Q: The target is an SGNH hydrolase-type esterase domain-containing protein from Mytilus.

Target sequence: MEKSLYGKNLHVTLLGHSLIRRLNRFMNSCDGFDNLRLLKSNFLINCRAQGGLTVARLAQQKQLCTFRYHPHIIVLQIGGNDAASRRTNASQIAQDIFAFPMYILYDLSVNHVIIEQLLYRSESVTYGGYNDKVIQIKTPLPEKIKEHDENAISFLAQP

Starting nanobody: QVQLVEYGGGSVQAGGYLRLSCVASGSTSSIFYEGWYRQAPGKERELVASILFGVLPDYADSVKGRFTISRDNAKNTVYLQMNSLKPEDTAVYYCAAVSLDDDDYFYWGQGTQVTVSS

Backbone model:
């Protein structure tokens, strides 16, 4: 703990819902993946996950953003549960996904936020327009992020 | 199911360079970790470089400053640029990925030989 006083290693918090919870279980159960095989002299990985997490819950529950050791980097996995609600629309969700990292960066003084891409879901576990909504949420995010300081925020896009 | 294929191995003189490629195909949307490992004759497989979420690289001390890992998201390809190669870098290099689909599978490529002669 003393060596993590921001000397050489970077503290990374993975914050989100089901994907981050599954990742945490993998880290705890697979030999050699307790720090995702990153060298602890370079990075220390911590997971913080809550099932059903939405942007609204994240904004209301300040305890989720209260850290014993302040993270340099937050990987944010959010938006899928927002999209699962029929009461929210894609434009508002995209705005919220972009706006919350601004709070993290400037109010919490975190150095970098990585926004994890939203994943598609099977029609057997969601409603028939869900994936179209995901596309509508994802589409404007790269442009919004590019208009901001690229050294402070990035979007993890996978094909 | 994820398939990984390595390219770019070969023989070079000490001080030379090589670039390895690892092309991922299949259900790649849940891949969050990619890495390069190597296994020299008579030694155990060891981590060389990894990249988390496509943006957070990490390196073994023995290659830091000489090797660079990077990802091209459009091509689902992870690269290992190997500069200032030494005979002790001689090994079979393996690409690895971890996917969080239903089973949390760890995937390996078939390996590619890198030989560095003095």
């Amino acid at each position: 703990m003393e060596k993590s006083l921001y000397g050489k290693n970077l503290h990374v918090t993975l914050l989100g819902h089901s994907l981050i919870r599954r990742l945490n279980r993998f880290m705890n159960s697979c030999d050699g993946f307790d720090n995702l095989r990153l060298l602890k002299s370079n990075f220390l990985i911590n997971c913080r996950a809550q099932g059903g997490l939405t942007v609204a819950r994240l904004a209301q529950q300040k305890q989720l953003c209260t850290f014993r050791y302040h993270p340099h980097i937050i990987v944010l996995q959010i938006g899928g549960n927002d999209a699962a609600s029929r009461r929210t629309n894609a434009s508002q969700i995209a705005q919220d996904i972009f706006a919350f990292p601004m709070y993290i960066l400037y109010d919490l003084s975190v150095n970098h936020v990585i926004i994890e891409q939203l994943l598609y879901r099977s029609e057997s576990v969601t409603y028939g327009g869900y994936n179209d909504k995901v596309i509508q949420i994802k589409t404007p995010l790269p442009e919004k992020i590019k208009e901001h300081d690229e050294n402070a925020i990035s979007f993890l896009a996978q094909p | 199911q994820v398939q990984l294929v390595e390219y770019g191995g070969g023989s070079v003189q000490a001080g030379g360079y090589l670039r390895l490629s690892c092309v991922a195909s299949g259900s790649t949307s849940s891949i969050f970790y990619e890495g390069w490992y190597r296994q020299a004759p008579g030694k155990e497989r060891e981590l060389v470089a990894s990249i988390l979420f496509g943006v957070l690289p990490d390196y073994a001390d023995s290659v830091k400053g000489r090797f660079t890992i990077s990802r091209d998201n459009a091509k689902n390809t992870v690269y290992l640029q190997m500069n200032s190669l030494k005979p002790e870098d001689t090994a079979v290099y393996y690409c690895a990925a971890v996917s969080l689909d239903d089973d949390d599978y760890f995937y390996w490529g078939q390996g590619t030989q890198v030989t560095v002669s003095s």

A: All structures and outcomes here are computed rather than measured, with each effect resting on how a structure prediction rates the interface.

Q: Numbering each chain sequentially, the first mutant is D103T in the nanobody's CDR3. The start, our reference, has no reliable pose, so its contacts are unknown. Does the swap leave predicted binding unchanged?

A: No, it goes down. The mutant has no reliable pose either, so contacts cannot explain the drop.

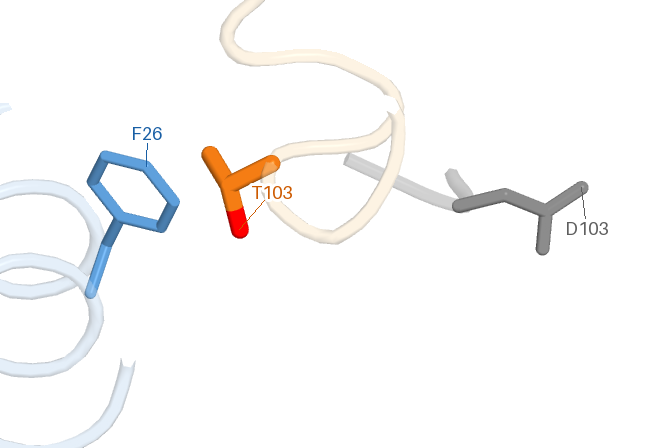
D103T near target F26, with the old binder laid onto the new pose (old side chain gray, new orange, target residues blue). Only one of the repeated predictions is pictured each time, with dashes for its possible hydrogen bonds; some don't hold up in repeat predictions, and the text doesn't count them.

Q: Does I31V in CDR1 with F106I in CDR3, again with no known contacts, outperform the reference?

A: No, it is predicted to underperform. Both side chains shrink, but the pose stays uncertain and neither swap can be singled out.

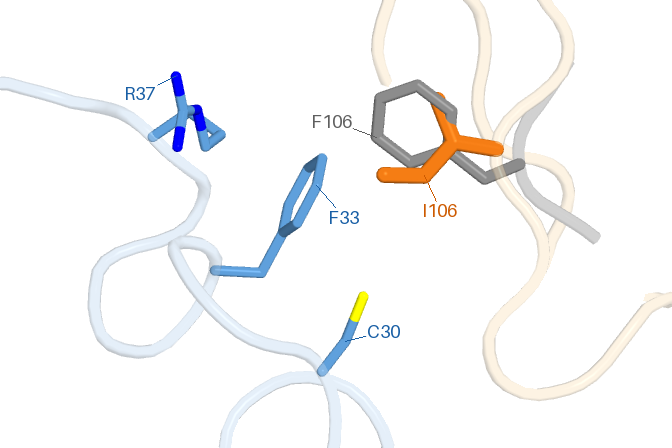
F106I with target C30, F33 and R37.

Q: Is F53P in CDR2 with L100P in CDR3 a stronger or weaker binder?

A: Weaker, in the prediction, and still without a settled pose. Prolines remove hydrophobic bulk and constrain the backbone, and either effect might matter.

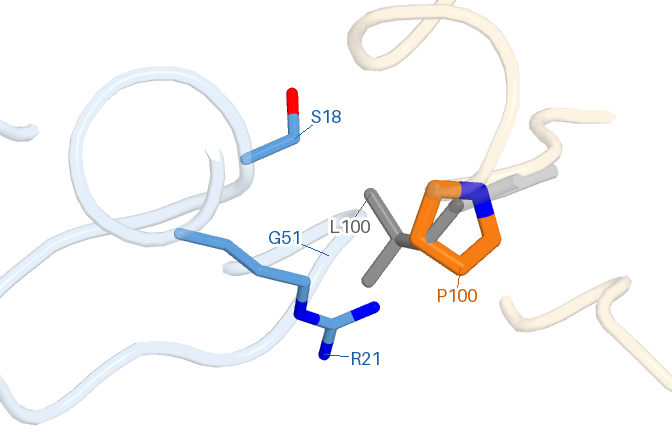
L100P near target S18, R21 and G51, with the old binder laid onto the new pose.

Q: What does F53Q with L100I, at those same positions, do to binding?

A: It weakens predicted binding, with no dependable pose. Both pairs remove F53 and L100, hinting that at least one is useful.

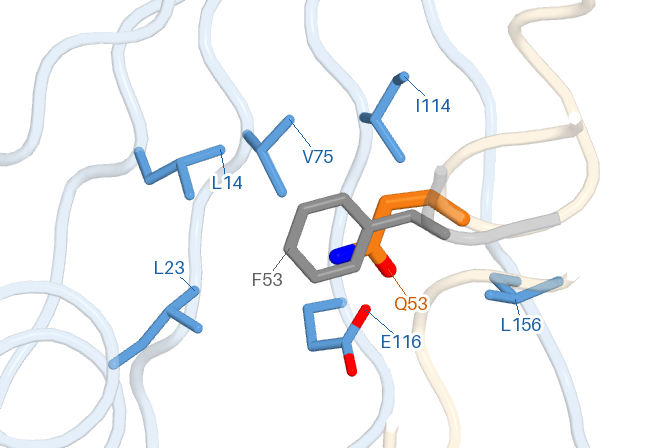
F53Q with target L14, L23, V75, I114, E116 and L156.

Q: Is S29Y in CDR1 with D102T in CDR3 worth pursuing?

A: Not for predicted binding, which is about the same. The pose remains unresolved, and the start stays the reference.

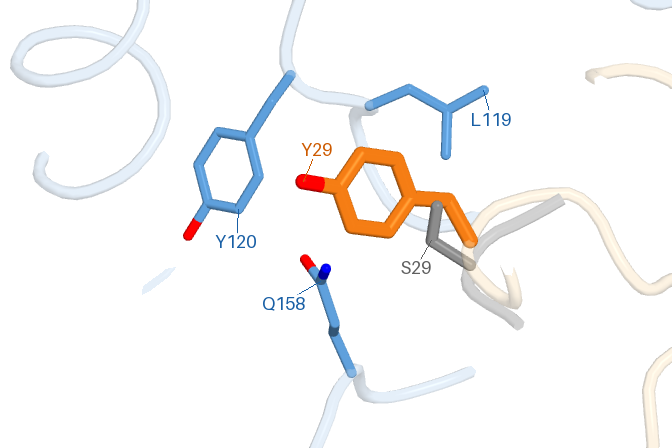
S29Y with target L119, Y120 and Q158.

Q: In the model, does S30L with Y33H, both in CDR1, tighten or loosen the complex?

A: It tightens it, and this mutant becomes the reference. A credible pose emerges, with binder H33 against target F33 and R37, and binder L30 grazing target L19, R22 and L119. Histidine may fit better than the larger tyrosine, but the swaps are not tested separately.

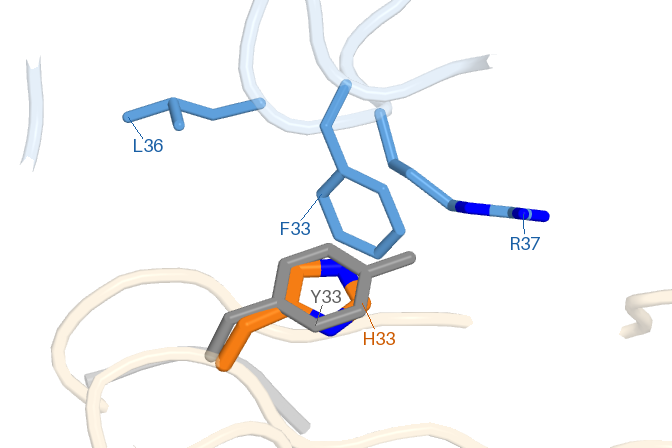
Y33H with target F33, L36 and R37.

Q: Next are F32Y and F53M. Binder F32 rests on target L23 and F26, and binder F53 on target L14, L23, V75 and L156. Is binding unchanged?

A: No, predicted binding falls and the pose becomes uncertain. These hydrophobic surroundings probably suit phenylalanine better than a hydroxyl-bearing ring or a flexible methionine, though either swap could be responsible.

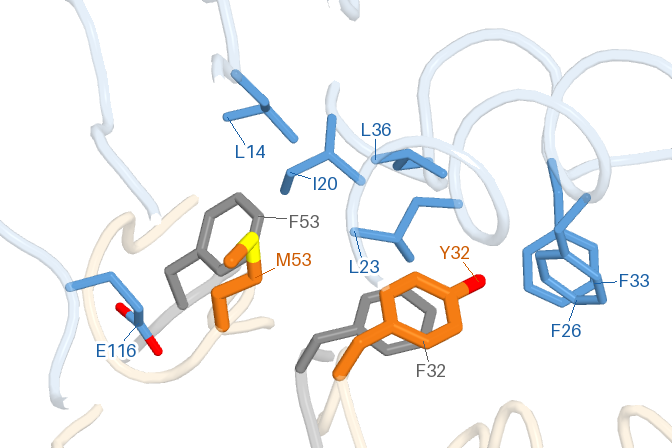
F53M and F32Y with target L14, I20, L23, F26, F33, L36 and E116.

Q: Binder Y105 in CDR3 lies against target F26. Does Y105H outperform the reference?

A: No, predicted performance is on par, and Y105 stays. Histidine keeps the F26 contact, suggesting that either flat ring serves.

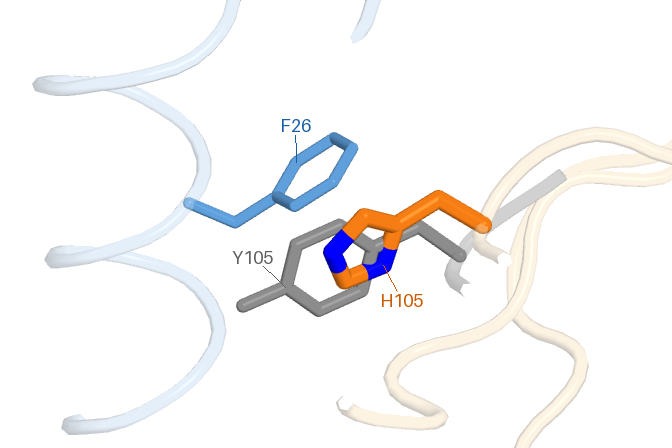
Y105H with target F26.

Q: Binder L52 in CDR2 nestles against target L36 and L38. Is L52E stronger or weaker?

A: Much weaker, by prediction, with no trustworthy pose left. Glutamate would have to give up water to sit against two leucines, which is probably costly.

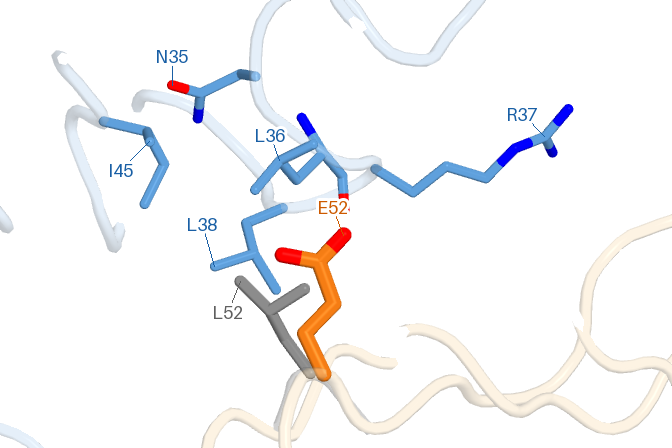
L52E laid onto the earlier design's pose, with target N35, L36, R37, L38 and I45.

Q: What about L52K with D58V? Binder D58, also in CDR2, touches target L38 and L39 and hydrogen-bonds to N42 and the L39 backbone.

A: Predicted binding weakens sharply, and the pose is lost. Valine cannot make those side-chain hydrogen bonds, but its share of the loss is unknown. Together with L52E, this suggests that position 52 dislikes either charge.

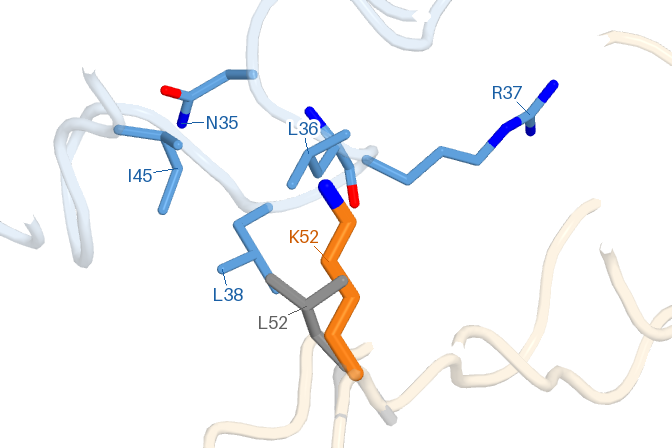
L52K laid onto the earlier design's pose, with target N35, L36, R37, L38 and I45.

Q: Is F32M with Y105S worth pursuing? Both of these binder rings contact target F26, and F32 also meets target L23.

A: No, it is predicted to bind worse. M32 touches target L19 instead, S105 only brushes target F26, and binder F53 loses target L23. Binder D104 gains a salt bridge to target R22, and binder D58 packs against target N42, but these apparently cannot make up for the lost aromatic packing.

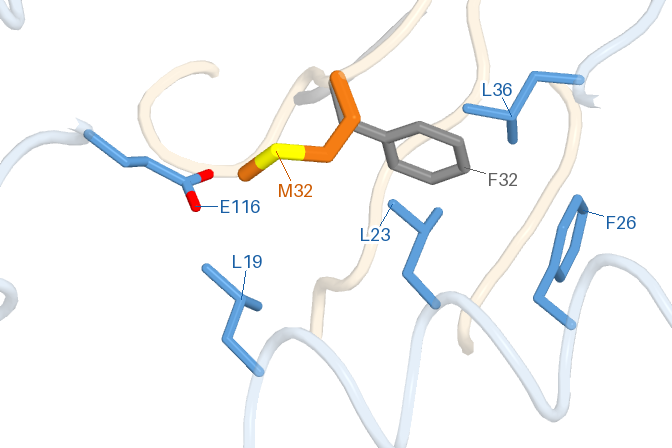
F32M with target L19, L23, F26, L36 and E116.

Q: Binder L56 in CDR2 lightly touches target V12, L38, F43 and I73, while binder F106 sits on target C30 and F33. Does L56F with F106Y tighten or loosen the modelled complex?

A: It loosens it greatly, leaving no reliable pose. A ring may crowd position 56, or the added hydroxyl may be unwelcome at 106. Light contact need not mean spare room.

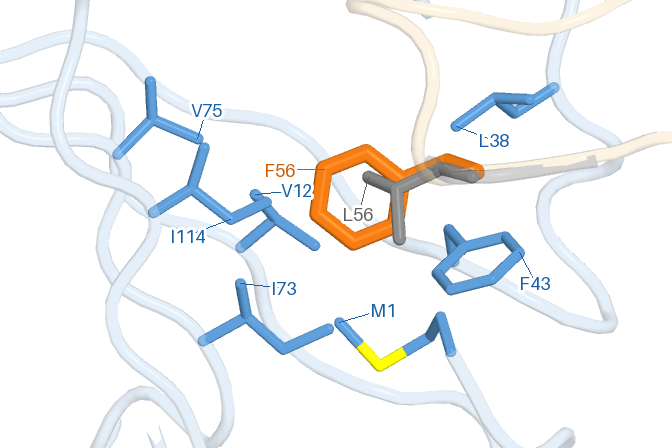
L56F laid onto the earlier design's pose, with target M1, V12, L38, F43, I73, V75 and I114.

Q: Binder V98 in CDR3 presses on target F26 and F33. Does V98A leave binding unchanged?

A: No, predicted binding goes up, and the swap joins the reference. A98 keeps only target F33, while binder F106 gains target R37 and framework L47 gains target L39. The smaller side chain may let the surfaces settle closer together.

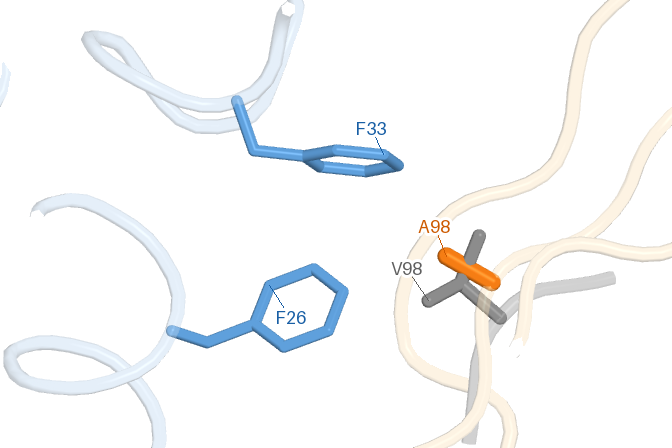
V98A with target F26 and F33.

Q: Binder L30 skims target R22 and L119, and binder D104 in CDR3 has no steady contact. Does L30R with D104Y outperform the reference?

A: No, it is predicted to do far worse. R30 touches target L119 but lies close to target R22, positive against positive. Binder L100 shifts from target R22 to L19, and binder Y104, F53 and L56 gain contacts with target F26, E116 and V12, respectively. Repulsion is a plausible cause, although D104Y also removes a negative charge and may contribute.

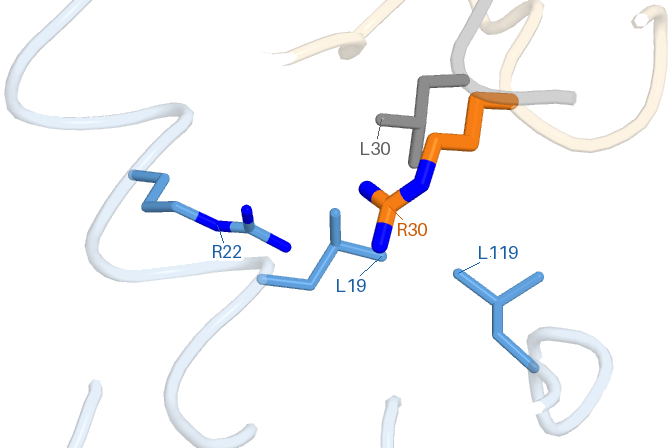
L30R with target L19, R22 and L119.

Q: Now L30E, at that same position, comes with Y59F in CDR2, where the binder's backbone hydrogen-bonds to target N42. Stronger or weaker?

A: Stronger, in the prediction, and both swaps are carried forward. E30 forms a salt bridge with target R22, F59 keeps the N42 bond, and binder F53 gains a backbone-to-backbone hydrogen bond with target A157. Charge pairing would fit both this and the L30R mutant, but the effect of Y59F is not separated out.

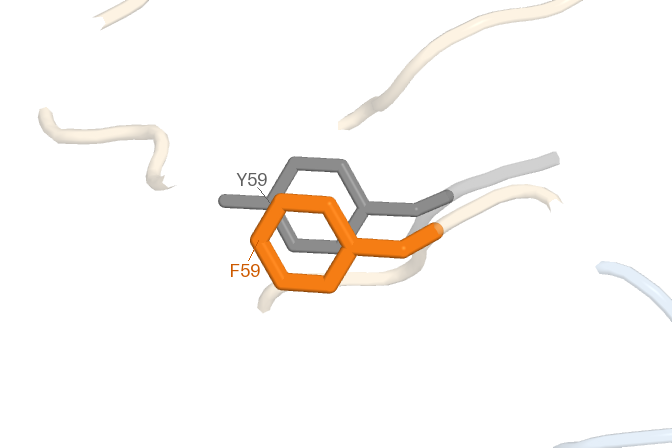
Y59F, with no target residue close enough to be drawn.

Q: Binder F59 reaches target N42 through its backbone. What does F59S do to binding?

A: It weakens predicted binding, so F59 stays. The backbone bond survives, binder L56 gains target V12 and I114, and binder D58 packs on target N42, so contacts do not explain the loss. The ring may support the nanobody's own structure.

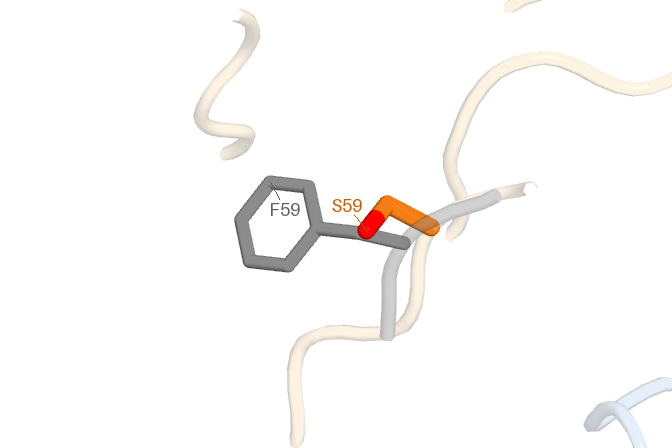
F59S, with no target residue close enough to be drawn.

Q: Which design is best overall?

A: The one with S30E, Y33H, Y59F and V98A. It is predicted to bind far better than the start, with a confidently modelled interface.

Final sequence: QVQLVEYGGGSVQAGGYLRLSCVASGSTSEIFHEGWYRQAPGKERELVASILFGVLPDFADSVKGRFTISRDNAKNTVYLQMNSLKPEDTAVYYCAAASLDDDDYFYWGQGTQVTVSS

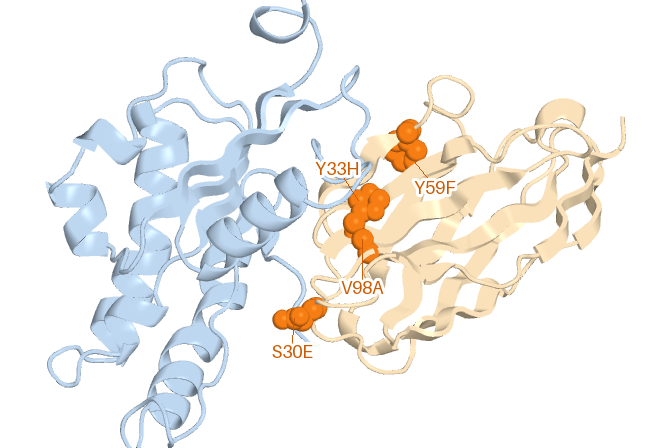
The whole final complex, with the target pale blue, the binder pale orange and side chains that differ from the start as orange spheres.

Q: What does this target want from a binder?

A: The predictions favor a hydrophobic center with polar partners around it. In CDR2, binder L52 covers target L36 and L38, F53 sits among target L14, L23, V75 and L156, and V55 and L56 meet target I114, F43 and I73. Binder F32, L100 and Y105 gather around target F26, and histidine also serves at 105. Target F33 appears to suit a small residue at binder 98, alongside binder F106.

Among polar contacts, the models favor binder E30 opposite target R22, and D58 hydrogen-bonding to target N42 and the L39 backbone. Binder H33 packs on target R37, while framework Y37 and K64 hydrogen-bond to target R37 and N42, respectively. Position 59 prefers a ring to serine.

The single swaps argue against glutamate at binder 52, serine at 59 and, less clearly given the uncertain pose, threonine at 103. With less certainty about which swap matters, the pairs argue against positive charge at 30 or 52, replacing F32, F53 or D58, and enlarging 56 or 106.